# Mutations at a nanobody's interface with a DUF6883 protein

A loop tyrosine, flanked on one side by two acidic residues, marks the site studied on the target, a DUF6883 domain-containing protein from Chloroflexota. Every structure and outcome here is computed, and none rests on a binding measurement.

Target sequence: MRIIGEVVIPPDKLSRYLLVWRPKSDKSQFLAQAGFTTQNTTDLDRALRRLVIENDAIPDRRDEYGQFVQIEGLLTGPSATLHVVIVWIRPANDARFRFVTLKPAR

Starting nanobody: QVQLQESGGGLVQAGGSLRLSCTVSGRISDDYITGWFRQAAGKGREFVAAMIWFDGETYHTDSVKGRFTISKDSAKNTMYLQMNSLKPEDTAVYYCAHGDLDSWAFGRYDNYNWGQGTQVTVSS

The two are predicted to dock like this:
Amino acid sequence: MRIIGEVVIPPDKLSRYLLVWRPKSDKSQFLAQAGFTTQNTTDLDRALRRLVIENDAIPDRRDEYGQFVQIEGLLTGPSATLHVVIVWIRPANDARFRFVTLKPAR
Amino acid sequence: QVQLQESGGGLVQAGGSLRLSCTVSGRISDDYITGWFRQAAGKGREFVAAMIWFDGETYHTDSVKGRFTISKDSAKNTMYLQMNSLKPEDTAVYYCAHGDLDSWAFGRYDNYNWGQGTQVTVSS
């Protein structure tokens, strides 16, 4: 399916989670390969939103939190393009999909 | 690596209130989700409520919505469950659980850290 309408990407998920180094499940070194840093978080926001527009969402599990979906696609940064899987959730009481996390695709 | 300490359980009359606490020790990052589950005698463990640490987004099961409120004190690394208007059917062992966003996103709950549980008993 294609996600229609505005998605929610909490700014703190970009500036304090994705782009900050962590000892486990770090995303920042992977994203840095494409030139994403804490100095250009708006570039990452735009790239994520473009990926939503350009790709179909694949339904995943539904549970008490809501409906999970995955979008696989290309995340184009300032210096390279990454192949990613992005996880979104539509909470049971909200029509909008919210960004959860991402990982490298195979 | 992360340890959880629950507190605040006890005996209370129907209509009363309790506040459960879950203190998370060890190194914590904002990319964690912490929640409460409960298990009544002879029943399976069921989800009650959860919160994502960095943005405070909350989730509640329908049976507690409007009665239970989840909150945090980031300075104390503590998550709270305020339980109001308690009913006898809320009687259970309440467990705190803590896991990272990747485990939550991909449904890998066996990677969560769990507390030992605290008994909540609501008498009629």
């Amino acid at each position: 399916m294609r996600i229609i309408g505005e998605v929610v990407i909490p700014p703190d998920k970009l500036s304090r989670y994705l782009l900050v180094w962590r000892p486990k499940s770090d995303k920042s070194q992977f994203l840095a390969q494409a030139g994403f840093t804490t100095q250009n978080t708006t570039d990452l926001d735009r790239a994520l939103r473009r990926l939503v527009i350009e790709n179909d969402a694949i339904p995943d599990r539904r549970d008490e939190y809501g409906q999970f979906v995955q979008i696989e696609g290309l995340l184009t940064g300032p210096s390279a393009t990454l192949h990613v899987v992005i996880v979104w959730i539509r909470p049971a009481n909200d029509a909008r999909f919210r960004f959860v996390t991402l990982k490298p695709a195979r | 690596q992360v340890q959880l300490q629950e507190s605040g359980g006890g005996l209370v009359q129907a209509g009363g209130s309790l506040r459960l606490s879950c203190t998370v020790s060890g190194r914590i990052s904002d990319d964690y989700i912490t929640g409460w589950f409960r298990q009544a005698a002879g029943k399976g463990r069921e989800f009650v409520a959860a919160m994502i640490w960095f943005d405070g987004e909350t989730y509640h099961t329908d049976s507690v919505k409007g009665r239970f409120t989840i909150s945090k004190d980031s300075a104390k690394n503590t998550m709270y469950l305020q339980m109001n208007s308690l009913k006898p059917e809320d009687t259970a062992v309440y467990y705190c659980a803590h896991g990272d966003l990747d485990s939550w996103a991909f449904g890998r709950y066996d990677n969560y850290n769990w507390g030992q549980g605290t008994q909540v008993t609501v008498s009629s």

Numbering is sequential along each chain and follows no antibody scheme. All mutations are in the binder, and each candidate is made from and compared with the incumbent, the best design so far.

1. Phe106→Ile, Gly107→Glu and Tyr109→Thr alter CDR3, where Phe106 rests on target Val87 and Lys103, Gly107 grazes target Arg61, and Tyr109 hydrogen-bonds to target Arg61 and Asp63. The candidate is a far poorer predicted binder. It cannot be placed reliably on the target, so contacts cannot explain the loss.

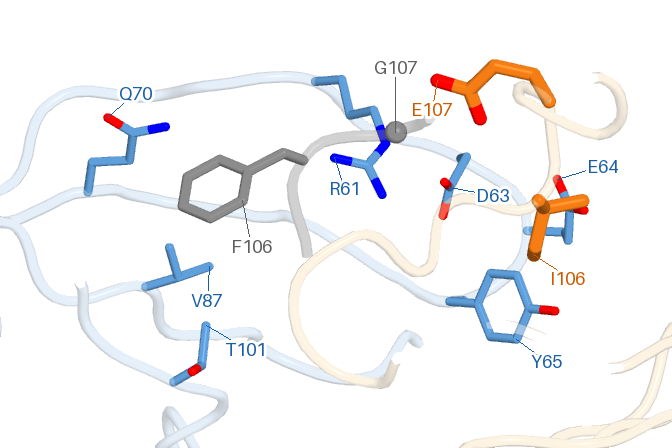
Phe106→Ile and Gly107→Glu are laid onto the earlier pose near target Arg61 and Val87, with old side chains gray, new ones orange and target residues blue. These views use one predicted model apiece and draw its polar contacts as dashes; the description keeps to bonds found in a majority of the models.

2. Gly56→Ser in CDR2 joins Ser103→Asp and Tyr109→Arg in CDR3. Of the old residues, only Tyr109 has steady partners, target Arg61 and Asp63. Predicted binding is improved, and the candidate becomes the incumbent. Arg109 forms a salt bridge with target Glu64, while Ser56 and Asp103 make no lasting contact. A positive charge plausibly suits this acidic stretch, although its effect is not isolated.

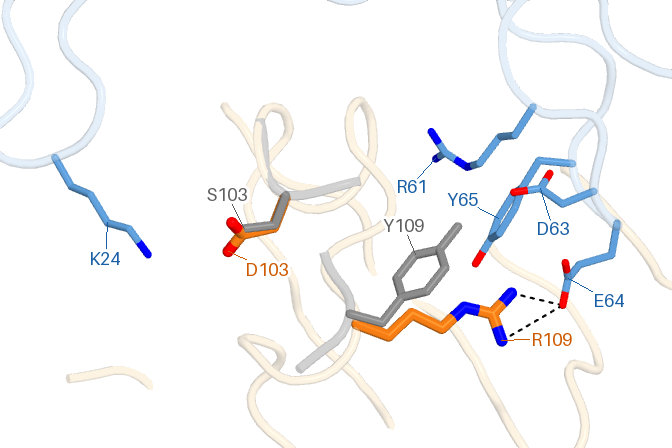
Tyr109→Arg and Ser103→Asp appear with target Lys24, Arg61, Asp63 and Glu64.

3. This candidate combines Phe54→Tyr, Trp104→Glu and Arg109→His. Phe54 in CDR2 lies against target Asp12, Lys13 and Tyr17, and Arg109 pairs with target Glu64. Trp104 in CDR3 sits among target Tyr65, Phe68, Ile89 and Val100, with a backbone hydrogen bond to Arg61. The modelled interface deteriorates sharply, and no dependable pose emerges. Putting a charge in the tryptophan's hydrophobic pocket is a likely cause, though the other mutations may contribute.

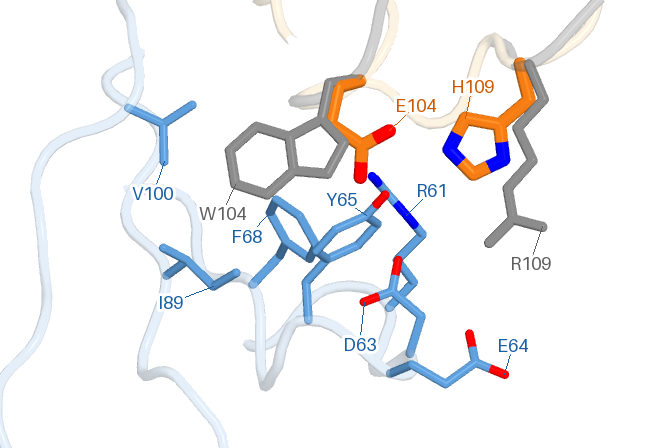
Trp104→Glu and Arg109→His are shown with target Glu64, Tyr65, Phe68, Ile89 and Val100.

4. Asp30→Asn neutralizes a CDR1 residue that pairs with target Arg16, and Gly99→Val changes a CDR3 residue with no steady target contact. The modelled interaction gets stronger, and both are carried forward. Asn30 leans on target Arg22, while Val99 gains no partner. Binder Asp31 switches its salt bridge from target Arg22 to Lys13, and binder Tyr112 hydrogen-bonds to target Tyr65. The gain could reflect this rearrangement or a stiffer CDR3 base.

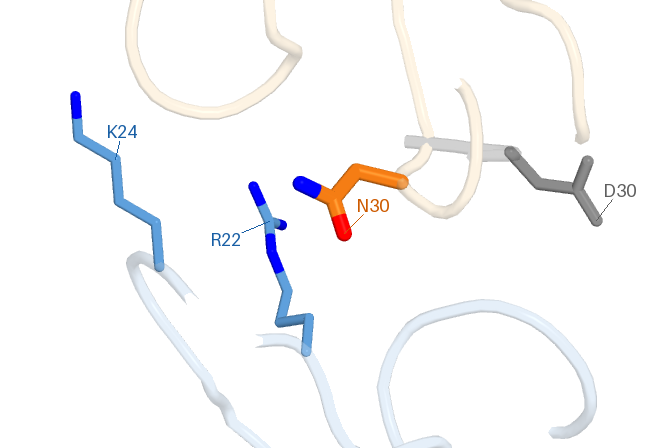
Asp30→Asn appears beside target Arg22 and Lys24, with the old binder laid onto the new pose.

5. Asp31→Ser removes a CDR1 charge from a residue that pairs with target Lys13 and touches Tyr17. Predicted binding is essentially unchanged, and the incumbent stays. Ser31 still meets Tyr17, and binder Asp55 leaves target Arg98 to pair with Lys13, which may compensate.

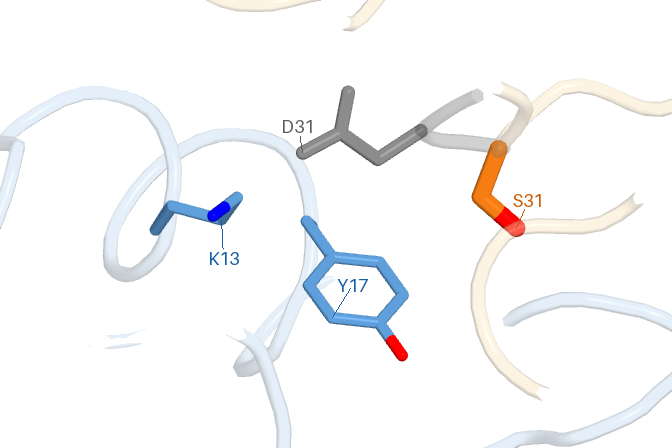
Asp31→Ser is shown with target Lys13 and Tyr17.

6. Phe54→Val shrinks a CDR2 side chain that now rests on target Asp12 and Arg16. This candidate is a better predicted binder and takes over as incumbent. Val54 contacts target Asp12, Lys13, Arg16 and Tyr17. Binder Asp31 returns to target Arg22, and binder Asp55 moves from target Arg98 to Lys13. The compact, branched side chain seems to fit this helical surface more closely than the ring.

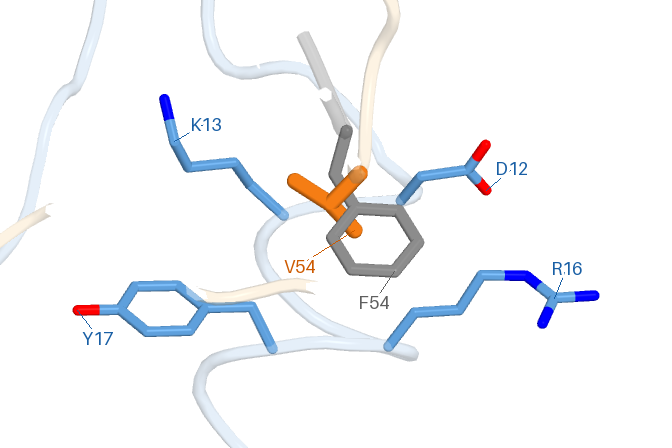
Phe54→Val is drawn against target Asp12, Lys13, Arg16 and Tyr17.

7. Val54→Pro and Asp55→Ser replace that valine and its neighbour, which touches target Pro10 and pairs with Lys13. Predicted binding is reduced. Pro54 only brushes target Arg16 and Arg22, and Ser55 scarcely reaches target Asp12. Lost helix packing, the lost salt bridge or proline's backbone constraint could each be responsible.

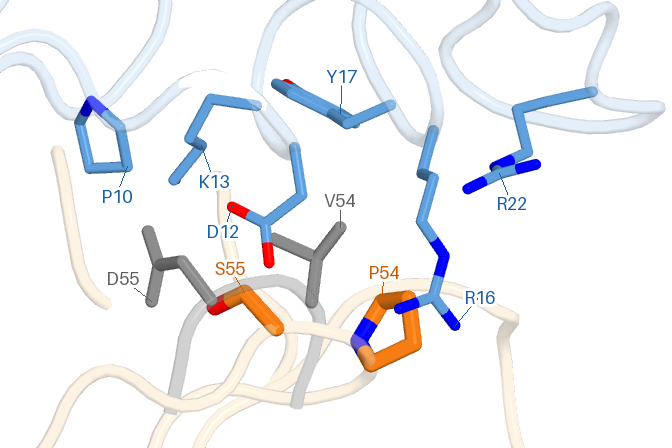
Val54→Pro and Asp55→Ser appear with target Pro10, Asp12, Lys13, Arg16 and Arg22.

8. Asp100→Thr and Phe106→Gln fall in CDR3, where Asp100 grazes target Ser25 and Phe106 covers target Val87 and Lys103. By the model, the candidate is about as likely to bind as the incumbent, which is retained. Thr100 has no steady partner, and Gln106 only skims target Arg61. The ring's packing appears dispensable, though a new hydrogen bond from binder Ser29 to target Arg22 may offset its loss.

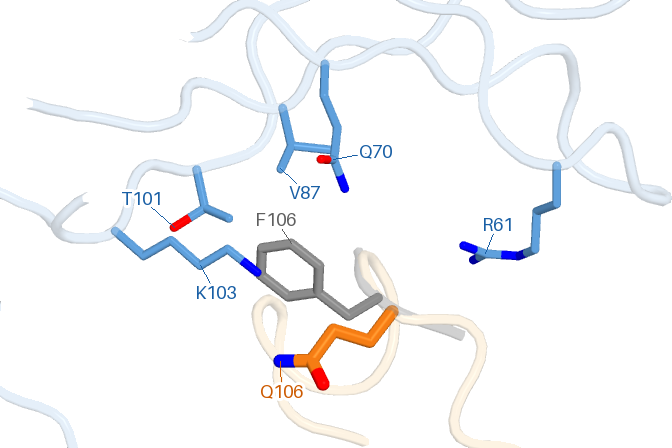
Phe106→Gln is shown near target Arg61, Val87 and Lys103.

9. Tyr59→Asp, Asp100→Trp and Phe106→Tyr come together. Tyr59 in CDR2 lies across target Tyr65, Ile89 and Pro91; Asp100 is near target Ser25, and Phe106 meets target Val87 and Lys103. The modelled interaction gets much weaker. Tyr106 keeps the ring's contacts and Trp100 settles against target Lys24 and Ser25, but Asp59 offers only a hydrogen bond to target Asn93. Uncovering the hydrophobic patch beneath Tyr59 is a plausible cause, although not separable from the other changes.

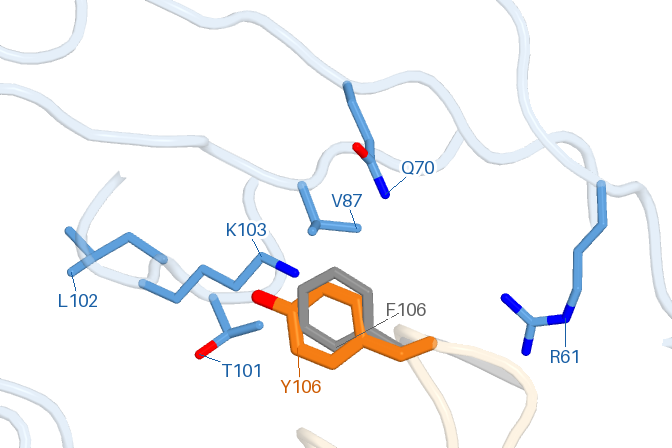
Phe106→Tyr is drawn with target Gln70, Val87 and Lys103.

10. Glu57→Trp replaces a CDR2 residue that touches target Pro10 and forms a salt bridge with Arg98. The result is a poorer predicted binder. Trp57 lies against target Tyr65, Pro91 and Arg98, while binder Val54 loses target Arg16. The added packing apparently does not repay the lost charge pair and the shifts nearby.

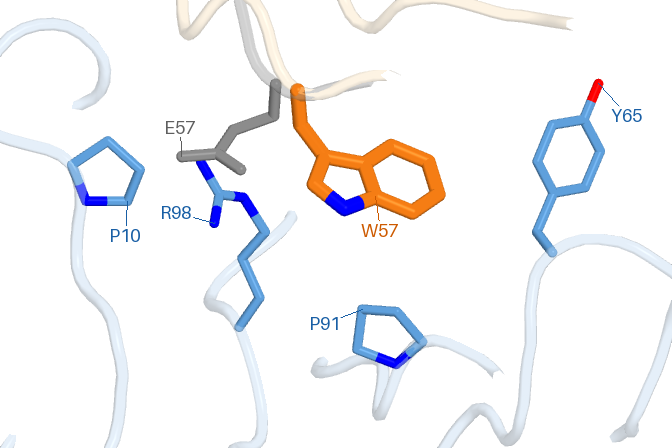
Glu57→Trp appears among target Pro10, Tyr65, Pro91 and Arg98.

11. Phe106→Leu puts an aliphatic side chain in place of the ring on target Val87 and Lys103. The modelled interface is about as good as before, and the incumbent remains. Leu106 makes only glancing contact with target Arg61, Gln70 and Lys103, suggesting that close packing here contributes little.

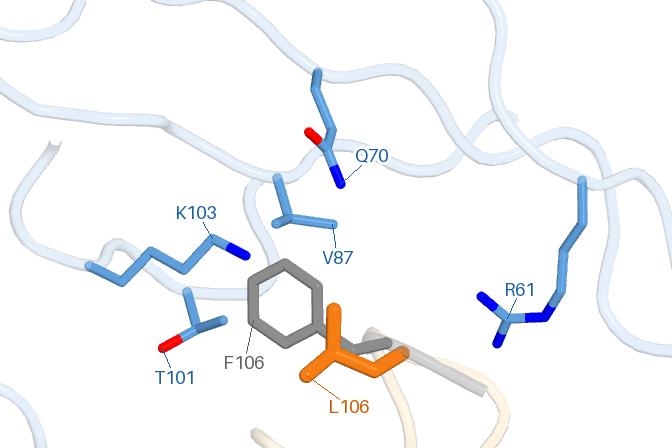
Phe106→Leu is shown with target Arg61, Gln70, Val87 and Lys103.

12. Tyr59→Glu exchanges the ring over target Tyr65, Ile89 and Pro91 for an acid. The candidate is less likely to bind, by the model. Glu59 still reaches Tyr65 and Pro91 and hydrogen-bonds to target Asn93, but loses Ile89. Binder Ile33, Ala50 and Ile52 close in on Tyr65 as framework Phe47 leaves it. This single mutation suggests that the largely nonpolar patch prefers a broad ring to a carboxylate.

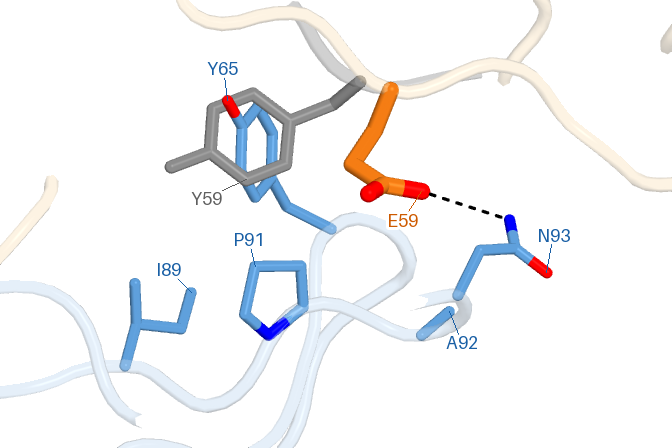
Tyr59→Glu is drawn beside target Tyr65, Ile89, Pro91 and Asn93.

13. Tyr59→Val is combined with Ala105→Trp and Arg109→Asn. Tyr59 covers the patch just described, Ala105 in CDR3 touches target Val87 and makes a backbone hydrogen bond to Arg61, and Arg109 now pairs with target Asp63 and Glu64. Predicted binding is greatly reduced. Val59 retains only target Tyr65, and Asn109 forms no salt bridge. Trp105 contacts target Phe68, Gln70 and Val87 but lacks the backbone bond. Its bulk may displace the loop, compounding the reduced coverage at position 59.

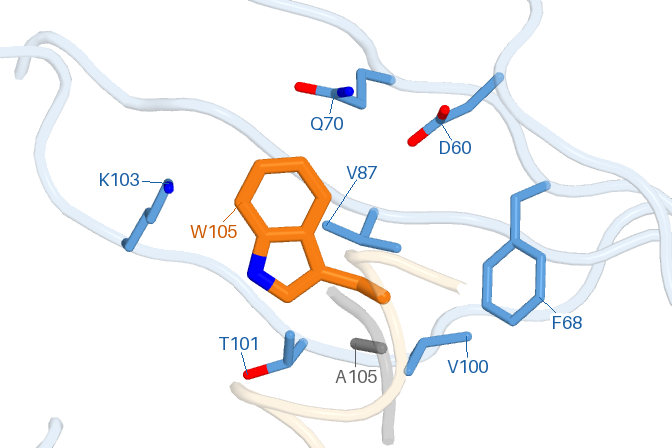
Ala105→Trp appears with target Phe68, Gln70 and Val87.

14. Val54→Phe and Arg109→Tyr restore starting residues, alongside Tyr112→Phe in CDR3. Val54 fits against the target's helical surface, Arg109 pairs with target Asp63 and Glu64, and Tyr112 lightly touches target Tyr65. The modelled interaction gets weaker. Phe54 meets only target Arg16, Tyr109 trades the salt bridges for hydrogen bonds and packing around target Arg61 and Asp63, and Phe112 stays marginal. The loss is consistent with undoing the gains of candidates 2 and 6.

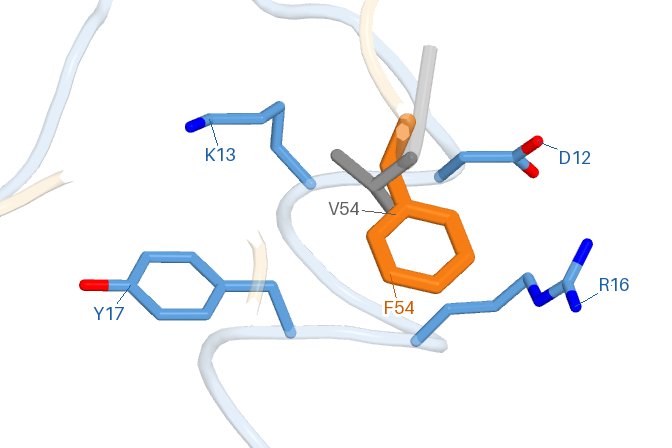
Val54→Phe is shown against target Asp12, Lys13, Arg16 and Tyr17.

15. Ala50→Met enlarges a CDR2 residue that grazes target Tyr65, and Trp104→Val shrinks the one lodged among target Tyr65, Phe68, Ile89 and Val100. The modelled interface deteriorates severely. Both new residues touch Tyr65, and Val104 keeps the backbone bond to target Arg61, but it reaches none of the rest of the pocket. Although Met50 may share the blame, the pocket probably needs a side chain that is large as well as hydrophobic.

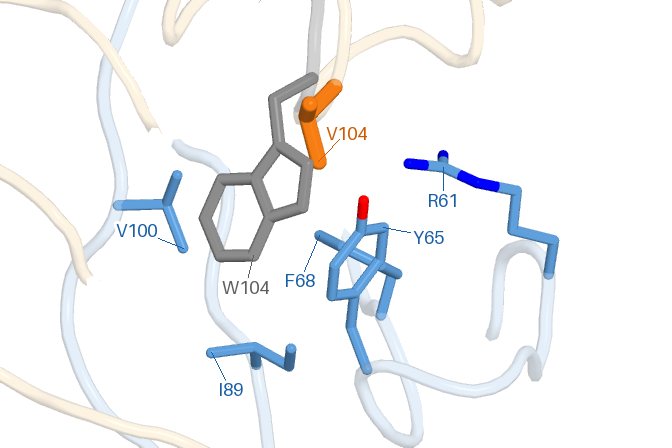
Trp104→Val is drawn with target Arg61, Tyr65, Phe68, Ile89 and Val100.

16. Phe106→Glu and Arg109→Asn replace the ring on target Val87 and Lys103 and the partner of target Asp63 and Glu64. Predicted binding is about the same, and neither mutation is kept. Glu106 forms a salt bridge with Lys103, while Asn109 has no steady contact. One charge pair may be substituting for another, or Arg109 may matter less than its contacts imply.

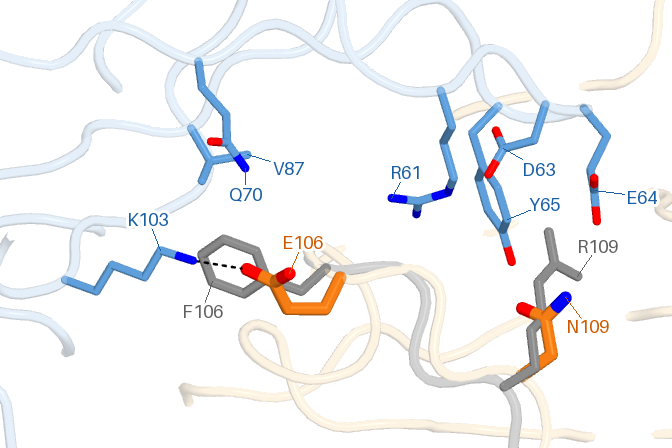
Phe106→Glu and Arg109→Asn appear with target Asp63, Glu64, Val87 and Lys103.

17. Asp102→Ser changes a CDR3 residue that pairs with target Lys27 and hydrogen-bonds to target Thr101. The modelled interaction holds roughly steady, leaving the incumbent in place. Ser102 hydrogen-bonds to Lys27, so a neutral polar contact seems sufficient.

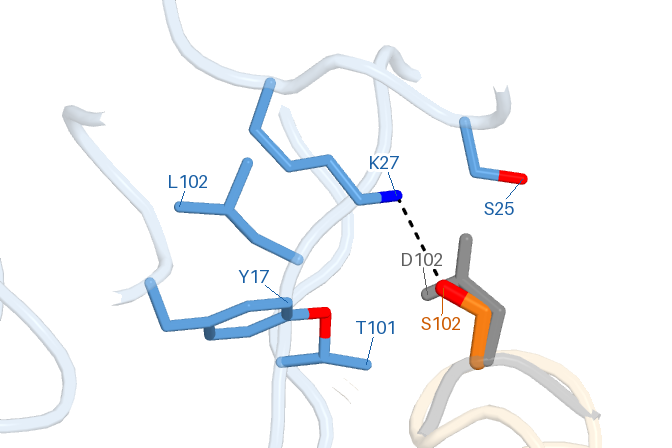
Asp102→Ser is shown near target Lys27 and Thr101.

18. Tyr59→Asn, Asp102→Gly and Phe106→Leu affect three parts of the site. Tyr59 covers target Tyr65, Ile89 and Pro91, Asp102 engages target Lys27 and Thr101, and Phe106 rests on target Val87 and Lys103. By the model, this candidate is far less likely to bind. Asn59 exchanges packing for hydrogen bonds to target Asn93 and the Tyr65 backbone, Gly102 has no steady partner, and Leu106 makes only faint contact. Since Leu106 alone is tolerated, the loss probably stems from position 59, the glycine, or both.

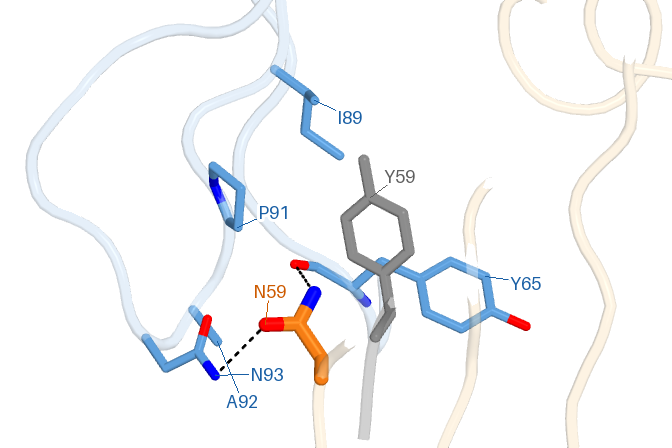
Tyr59→Asn is drawn beside target Tyr65, Ile89, Pro91 and Asn93.

The best design overall is candidate 6, which carries Asp30→Asn, Phe54→Val, Gly56→Ser, Gly99→Val, Ser103→Asp and Tyr109→Arg. It is a far better predicted binder than the starting nanobody, and its interface is modelled with confidence.

Final sequence: QVQLQESGGGLVQAGGSLRLSCTVSGRISNDYITGWFRQAAGKGREFVAAMIWVDSETYHTDSVKGRFTISKDSAKNTMYLQMNSLKPEDTAVYYCAHVDLDDWAFGRRDNYNWGQGTQVTVSS

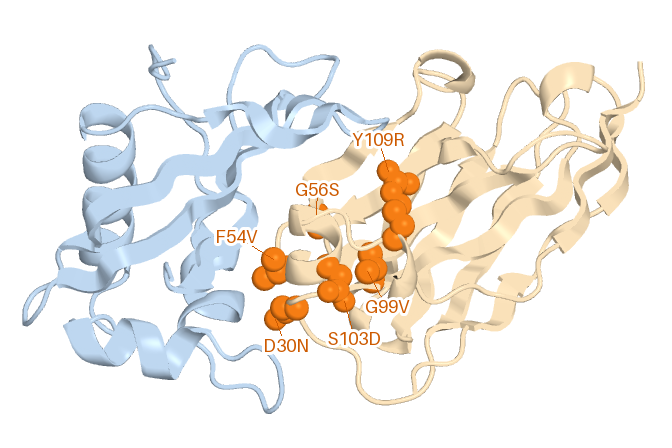
The whole final complex shows the target in pale blue and the binder in pale orange, with side chains that differ from the start as orange spheres.

The predictions favor a binder with two aromatic anchors beside target Tyr65. Trp104 fills the pocket lined by target Phe68, Ile89 and Val100, and Tyr59 covers target Ile89 and Pro91. Every candidate that replaces either is a poorer predicted binder, although only position 59 is tested alone. A small residue at binder position 105 appears to help preserve the backbone bond to target Arg61.

Around this core, the predictions favor compact valine over phenylalanine at binder position 54, and Glu57 over tryptophan opposite target Arg98. Binder Asp55 facing target Lys13 and Arg109 facing target Asp63 and Glu64 match the local charges, but their support comes from combined mutations, as does that for Asn30 and Val99. Binder positions 31 and 102 accept serine, and position 106 accepts leucine or, in the combinations tried, glutamine or glutamate. The changes to avoid are small or polar replacements for the anchors, even where they add hydrogen bonds, and, less certainly, proline at 54 and bulk at 105.